# Fitting a nanobody to a helical site on an imelysin-like protein

A site that mixes exposed hydrocarbon with charged and polar groups poses a chemical problem: a binder must cover the greasy surface without stranding polar atoms away from water. The target here was an imelysin-like domain-containing protein from Pinguiochrysidaceae, and the binder was a 120-residue nanobody. Nothing was measured experimentally; all structures and binding effects were computational predictions.

Target sequence: MAAVPAMLALGQAKPANALSSSDENRLRTGYKNLNYLLENWDKETTKCNAAGGCVRTPDNIRYYLGMRSTTDPLFQVEKLFIKAGADIDGEDGERFEDALNEWNRHVEQANIMAYTSSWGEANPGGGQDRINQFATKAFNEVQLARDALGTMVDVLNVSL

Starting nanobody: QVQLQESGGGLVQPGGSLRLSCAASGLTGRIVLSSWYRQAPGKERELVATTNLELGFSQYADSVKGRFTISRDNAKNTVSLQMNSLKPEDTAVYYCNLHFLQGYDFIEYWGQGTQVTVSS

Here is the predicted structure of the unmutated complex.
């Protein structure tokens, strides 16, 4: 029997995700940066002036979530995931879709909590407790978002 | 374009009540913070009340706590401020202020204001 063309026979269907090397590097950088944020939460959510005065400012988490600038590693990453996930079948496809939904939910909640935390600063006599409450909630949401990102990159065979 | 329209202002005696409403139209995102501000003649604009029902967050200026209640009707897409036990010092133009989440960005809109006058 003539050889079935190699592309049909046995798996030079490199099960590549739909990602370029540049996209894979963005995901690696984004994941690494989220771990750094979580490990350095107090430092990264605090801004200090030269005089040593410090205020809690969760605005920095927006960079880590791809929400500050078009150059952020995770800028519009949900669009990348929608495209990359379109051809994933079976149980891996379900895992990917669930993780994408969790990513979207948790980054949105982290963003809202960080925004609301900054708004609490304006509350005379009580702002610090409110800021700390929402900063703690945002930490938990970022942790869950990082976990969802990890699942998606695992399904996409992106080594971290 | 989002437009905010306040209503419910007017002239009221000390001790009276008013209910302000803010109707939003042209929405292209989700409202995440709803606020009322006021500005008395010769004074800076100040936050009166704010709420984010999704996070269970409400905040009031000390001068209005226990007298004013901010509420939101998601079905009618309106924000209200119930003002009870009104005092002359509550006289001001009251502004609706809404913060929308569109994508990842927060967008702030202001109404044109409604006059509240508390006088004997």
């Amino acid at each position: 029997m003539a050889a079935v063309p190699a592309m049909l026979a046995l798996g030079q269907a490199k099960p590549a995700n739909a990602l370029s090397s540049s996209d894979e590097n963005r995901l690696r950088t984004g994941y690494k940066n989220l771990n750094y944020l979580l490990e350095n939460w107090d430092k990264e959510t605090t801004k200090c002036n030269a005089a040593g005065g410090c205020v809690r400012t969760p605005d920095n988490i927006r960079y880590y979530l791809g929400m500050r600038s078009t150059t952020d590693p995770l800028f519009q990453v949900e669009k990348l995931f929608i495209k990359a996930g379109a051809d994933i079948d079976g149980e891996d496809g379900e895992r990917f879709e669930d993780a994408l939904n969790e990513w979207n939910r948790h980054v949105e909640q982290a963003n809202i909590m960080a925004y609301t935390s900054s708004w609490g600063e304006a509350n005379p006599g009580g702002g610090q407790d409110r800021i700390n409450q929402f900063a703690t909630k945002a930490f938990n949401e970022v942790q869950l978002a990082r976990d969802a990102l990890g699942t998606m990159v695992d399904v996409l065979n992106v080594s971290l | 374009q989002v437009q905010l329209q306040e209503s419910g202002g007017g002239l009221v005696q000390p001790g009276g009540s008013l209910r302000l409403s803010c109707a939003a139209s042209g929405l292209t995102g989700r409202i995440v913070l709803s606020s009322w501000y006021r500005q008395a003649p010769g004074k800076e604009r100040e936050l009166v009340a704010t709420t984010n029902l999704e996070l269970g967050f409400s905040q009031y200026a000390d001068s209005v706590k226990g007298r004013f209640t901010i509420s939101r009707d998601n079905a009618k897409n309106t924000v209200s401020l119930q003002m009870n036990s009104l005092k002359p010092e509550d006289t001001a133009v009251y502004y609706c202020n809404l913060h929308f989440l569109q994508g990842y960005d927060f967008i702030e809109y202001w109404g044109q204001g409604t006059q509240v006058t508390v006088s004997s």

Numbering runs sequentially along each chain rather than following an antibody scheme. The mostly helical site presented Ile112, Met113, Tyr115, Trp119 and Phe134 alongside charged residues such as Arg62 and Glu108. Each candidate was built from, and compared with, the incumbent, the best design so far. Mutated residues always belong to the binder, and their contact partners to the target.

## R30K/E54D/F57I

In CDR1, Arg30 formed a salt bridge with Glu108. In CDR2, Glu54 hydrogen-bonded to Gln109, and Phe57 lay against Thr116 and Phe134. The candidate scored about level with the starting design, which stayed. Lys30 and Asp54 preserved the polar links, while Ile57 made no steady contact, suggesting that the ring at 57 was dispensable.

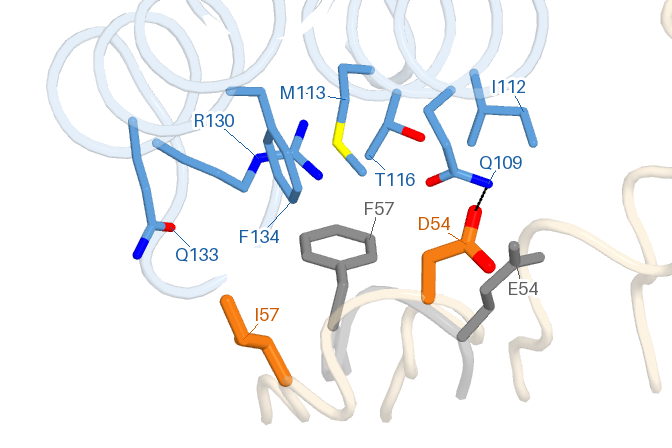
F57I and E54D near target Gln109, Thr116 and Phe134, with old side chains gray, new ones orange and target residues blue. In every panel, a dashed line is a polar contact in that particular model; the discussion ignores those that don't recur across predictions.

## N52F/I107V

Asn52 in CDR2 only grazed Ile112 and Thr116, and Ile107 in CDR3 had no steady partner. This pair was superior by the score and became the incumbent. Phe52 packed against Thr116, Trp119 and Phe134, whereas Val107 remained out of contact. Filling an aromatic patch with a ring probably supplied the gain, although neither mutation was tested alone.

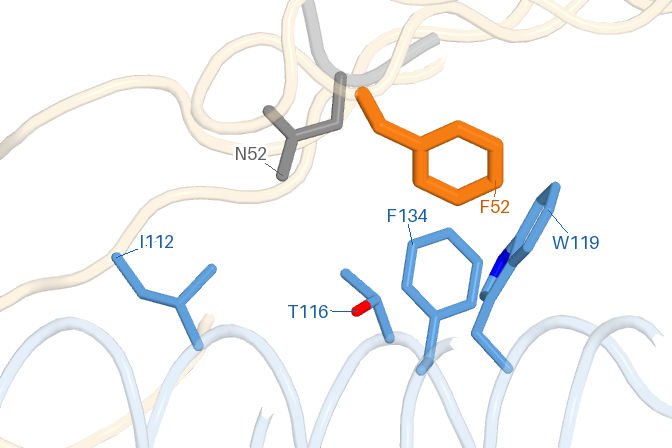
N52F beside target Ile112, Thr116, Trp119 and Phe134.

## L33K/F106L

Leu33 in CDR1 rested on Trp119, and Phe106 in CDR3 covered Asn111, Ile112 and Tyr115. The calculation strongly disfavored the candidate and yielded no reliable pose. Putting a charge against Trp119 and removing a ring could each have been costly, but no contacts were available to tell.

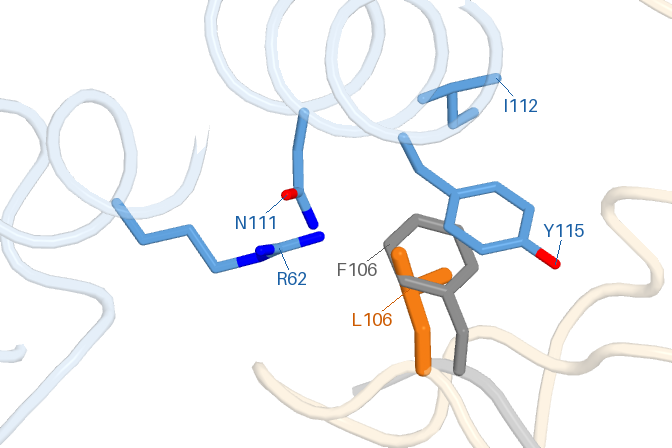
F106L with target Asn111, Ile112 and Tyr115.

## L33Q/Y104P

Leu33 touched Trp119. Tyr104 in CDR3 packed on Met67, hydrogen-bonded to Glu78 and made backbone hydrogen bonds with Arg62 and Asn111. The result was inferior by the score. Gln33 still met Trp119, and Pro104 lost only the Glu78 bond. Polarity at 33 or proline's constraint on the loop may have mattered, but the contacts explained little.

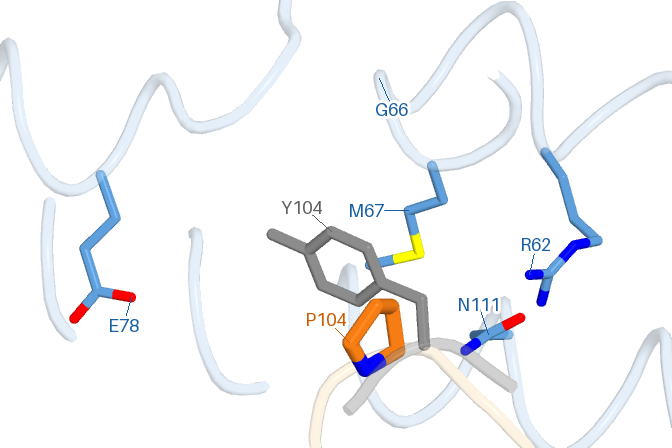
Y104P among target Arg62, Met67, Glu78 and Asn111.

## Y104F/D105W/F106L

These CDR3 neighbors comprised Tyr104 by Met67 and Glu78, Asp105 salt-bridged to Arg62, and Phe106 over Asn111, Ile112 and Tyr115. Replacing them was far inferior by the score. Phe104 lost the Arg62 and Glu78 bonds, Trp105 found no steady partner, and Leu106 reached only Tyr115. The combined losses probably loosened the loop's hold.

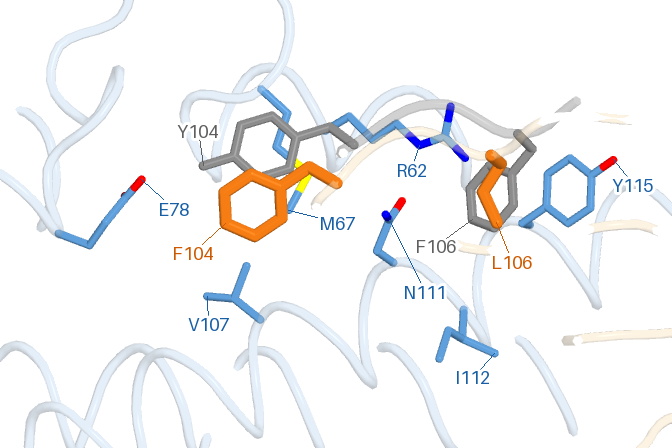
Y104F and F106L near target Arg62, Met67, Ile112 and Tyr115.

## L33R/T50R/D105N

Leu33 and CDR2's Thr50 both contacted Trp119, while Asp105 paired with Arg62. This candidate was heavily disfavored by the calculation, and its placement could not be trusted. Two long, charged side chains plausibly crowded the tryptophan, while asparagine could not supply aspartate's charge.

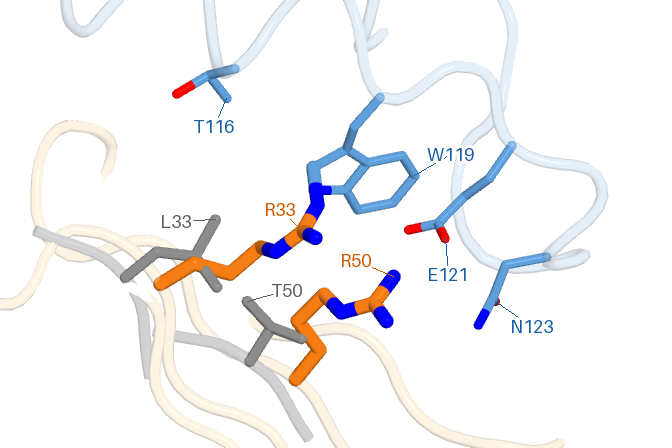
L33R and T50R around target Thr116, Trp119 and Asn123.

## F57R/Y104F

In the incumbent, Phe57 lay against Arg130 and Phe134, and Tyr104 bonded to Glu78. The score was essentially unchanged, so neither mutation was kept. Arg57 packed on Arg130 and hydrogen-bonded to Gln133. Phe104 retained Met67 and both backbone bonds but lost Glu78, implying that the tyrosine hydroxyl contributed little.

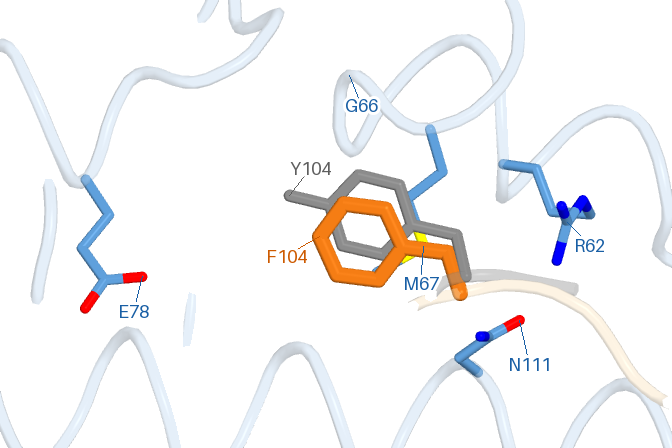
Y104F beside target Arg62, Met67, Glu78 and Asn111.

## E54Q/F57E

Glu54 bonded to Gln109 and touched Ile112; Phe57 contacted Arg130 and Phe134. The calculation had no clear preference, and the incumbent stood. Gln54 kept the hydrogen bond and packed on Met113, while Glu57 merely brushed Gln133. Position 54 apparently did not need a charge.

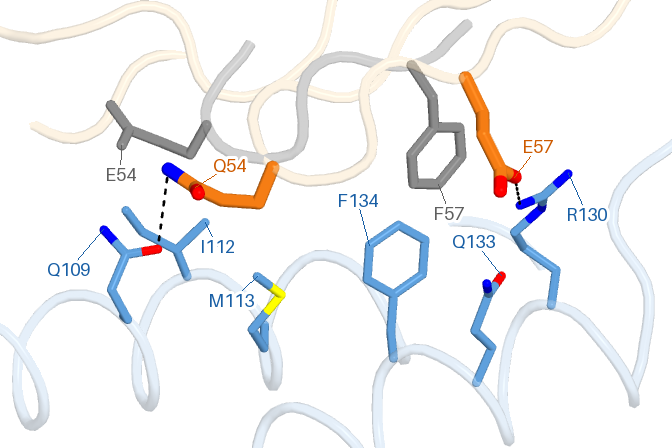
E54Q and F57E near target Gln109, Met113, Gln133 and Phe134.

## Q59L/L101I/F106L

Gln59 in CDR2 bonded to the Gly125 backbone, Leu101 in CDR3 packed on Glu108 and Ile112, and Phe106 spanned Asn111, Ile112 and Tyr115. By the score, the candidate was much inferior. Leu59 shifted to Arg130, Ile101 kept only Ile112, and Leu106 only Tyr115. Binder Tyr104 and Asp105 also lost their bonds to Arg62. F106L, shared by several large declines, was a suspect but was never isolated.

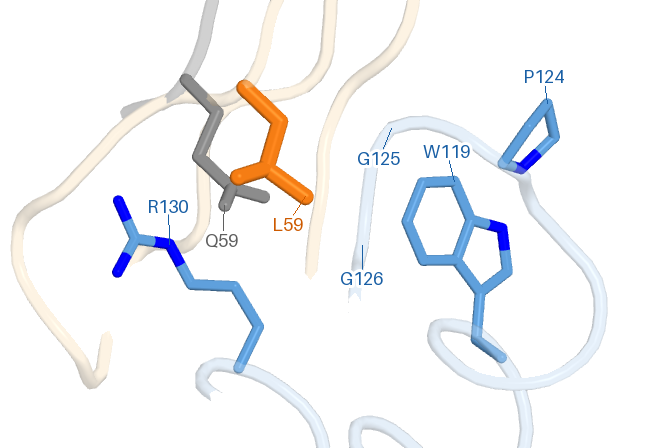
Q59L by target Pro124, Gly125 and Arg130.

## R30K/L33I/F106P

Arg30 paired with Glu108, Leu33 met Trp119, and Phe106 sat on Asn111, Ile112 and Tyr115. The calculation disfavored this combination. Lys30 preserved the salt bridge and Ile33 added Tyr115, but Pro106 touched only Tyr115, and binder Leu101 lost Glu108. Reduced CDR3 packing seemed the likeliest cause.

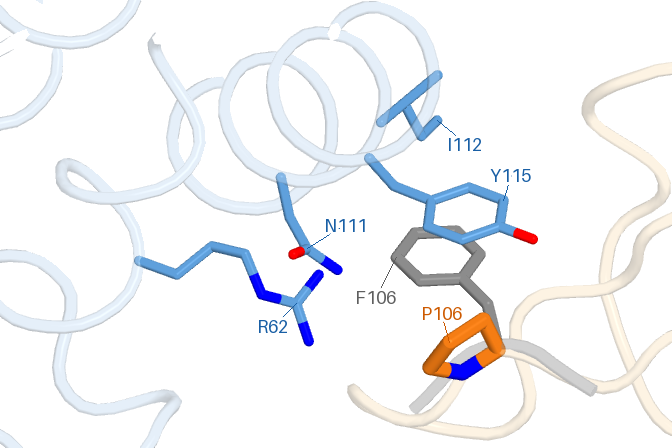
F106P with target Asn111, Ile112 and Tyr115.

## H99M/L101Y/D105W

Within CDR3, His99 packed on and hydrogen-bonded to Tyr115, Leu101 contacted Glu108 and Ile112, and Asp105 paired with Arg62. The candidate roughly tied the incumbent and was set aside. Met99 packed on Tyr115 and Trp119, and Tyr101 kept leucine's partners. The Arg62 salt bridge and binder Tyr104's backbone bonds disappeared, perhaps offset by new CDR1 contacts with target Gln109 and Thr116.

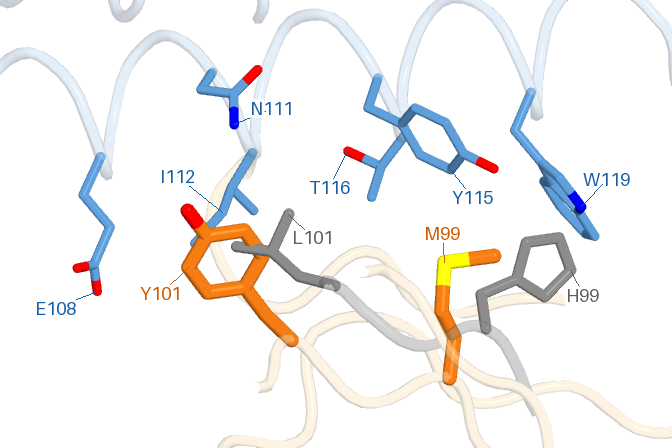
L101Y and H99M along target Glu108, Ile112, Tyr115 and Trp119.

## L33Y/F106W

Larger aromatics replaced Leu33, which touched Trp119, and Phe106, which touched Asn111, Ile112 and Tyr115. The outcome was far inferior by the score. Yet Tyr33 added Tyr115, and Trp106 kept its partners and hydrogen-bonded to Asn111. Binder Asp105 lost its salt bridge, but the preceding candidate had tolerated that. Excess bulk was possible; the contacts did not explain the drop.

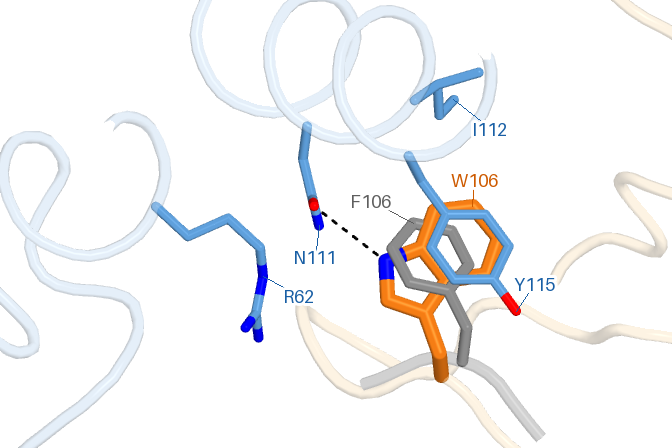
F106W against target Asn111, Ile112 and Tyr115.

## V32I/L53I/F57I

Val32 in CDR1 packed on Ile112, Leu53 in CDR2 had no steady partner, and Phe57 contacted Arg130 and Phe134. The calculation favored this candidate, making it the incumbent. Ile32 reached Tyr115 as well as Ile112, Ile53 stayed out of contact, and Ile57 only skimmed Phe134, while binder Phe52 gained Arg130. Slightly fuller packing at 32 and around 52 may have helped.

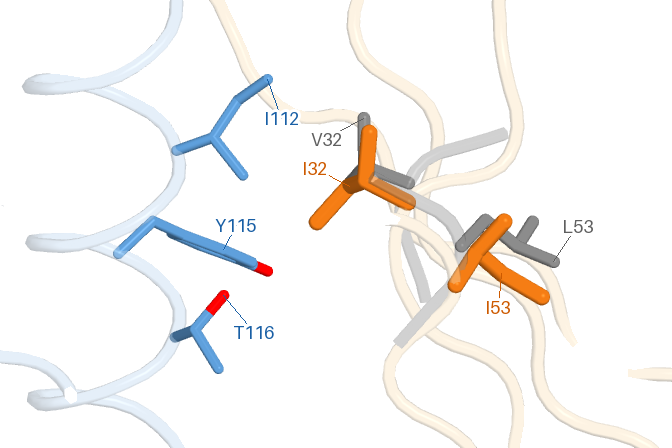
V32I and L53I with target Ile112, Tyr115 and Thr116.

## L33I/L55R/S58N

Leu33 rested on Trp119. In CDR2, Leu55 packed on Met113, Phe134 and Lys137, and Ser58 had no steady contact. The candidate proved superior by the score, and all three mutations were carried forward. Ile33 covered Tyr115, Thr116 and Trp119, while Asn58 remained unengaged. Arg55 still packed on Met113 and Lys137, adding a Gln109 hydrogen bond and a Glu141 salt bridge. These gains presumably outweighed repulsion from Lys137 and the loss of binder Tyr104's bond to Glu78.

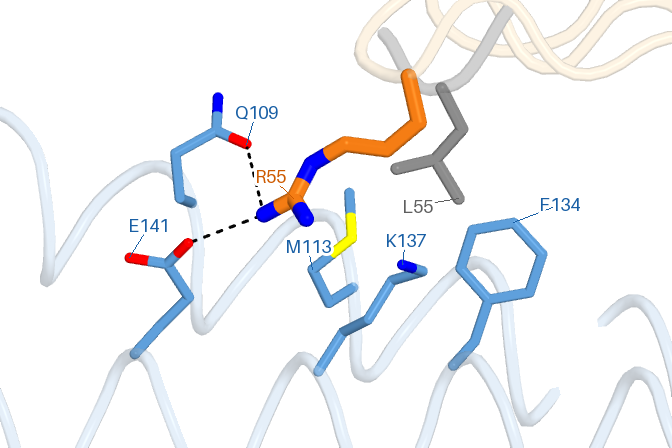
L55R among target Gln109, Met113, Lys137 and Glu141.

## I32L/E54I

Ile32 contacted Ile112, and Glu54 touched Ile112 while bonding to Gln109. The calculation disfavored the pair by a wide margin. Leu32 kept Ile112, but Ile54 settled against Met113, Phe134 and Lys137, and binder Arg55 lost Gln109 and Met113. Unlike aspartate or glutamine at 54, isoleucine could not bond to Gln109, and it seemingly displaced its neighbor.

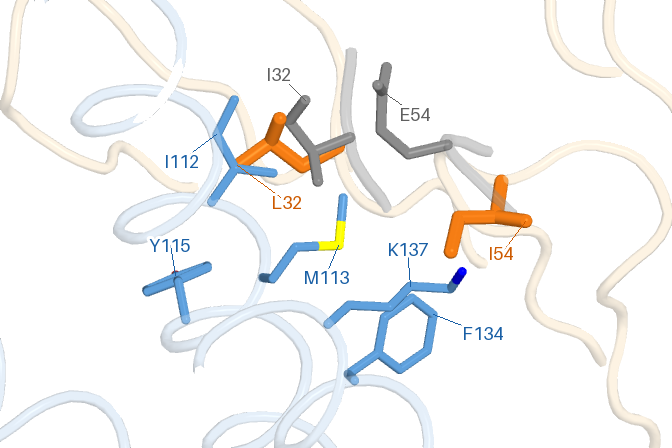
E54I and I32L near target Ile112, Met113, Phe134 and Lys137, with the old binder laid onto the new pose.

## R30K/R55M/F106P

Arg30 paired with Glu108, Arg55 linked Gln109 and Glu141, and Phe106 covered Asn111, Ile112 and Tyr115. This candidate was inferior by the score. Lys30 kept its salt bridge. Met55 packed on Met113, Gln133, Phe134 and Lys137 without arginine's polar links, and Pro106 again reached only Tyr115. Either loss could have been responsible.

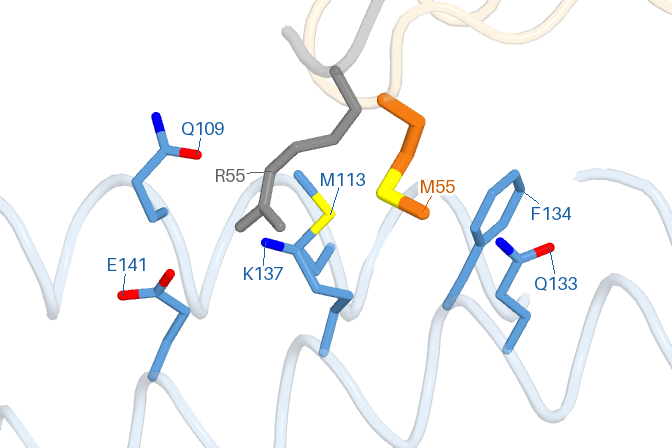
R55M among target Gln109, Met113, Phe134 and Glu141.

## What this target asks of a binder

The best design combined N52F/I107V, V32I/L53I/F57I and L33I/L55R/S58N. It was far superior to the start by the score, with a confidently predicted interface.

Final nanobody: QVQLQESGGGLVQPGGSLRLSCAASGLTGRIIISSWYRQAPGKERELVATTFIERGINQYADSVKGRFTISRDNAKNTVSLQMNSLKPEDTAVYYCNLHFLQGYDFVEYWGQGTQVTVSS

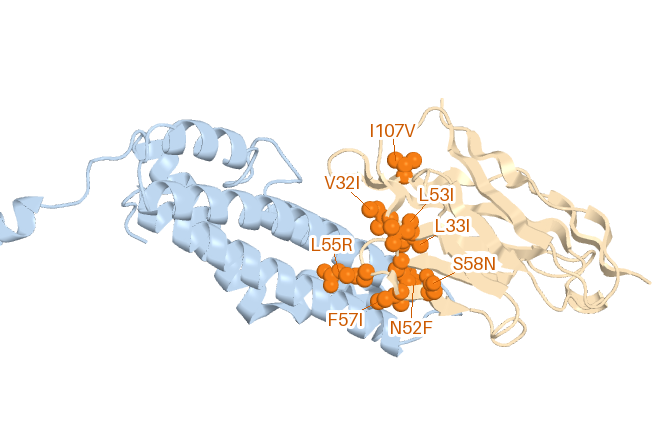
The final complex, with the target pale blue, the binder pale orange and side chains differing from the start as orange spheres.

The predictions favored a hydrophobic center: binder Ile32 on target Ile112, Ile33 on Tyr115 and Trp119, Phe52 against Trp119 and Phe134, and Phe106 over Asn111, Ile112 and Tyr115. Binder Leu47, Thr50, His99 and Leu101 completed that packing.

Around it, they favored a positive residue at 30 for target Glu108, a hydrogen-bonding residue at 54 for Gln109, and arginine at 55 reaching Glu141. Binder position 57 was permissive, and neither Tyr104's hydroxyl nor Asp105's salt bridge appeared essential.

The calculations argued against charged, polar or bulky aromatic residues at 33, arginine at 50, isoleucine at 54 and proline at 104. Every candidate that replaced Phe106, whether with something smaller or larger, was disfavored. Because mutations always came in groups, these preferences remain inferences about predicted binding.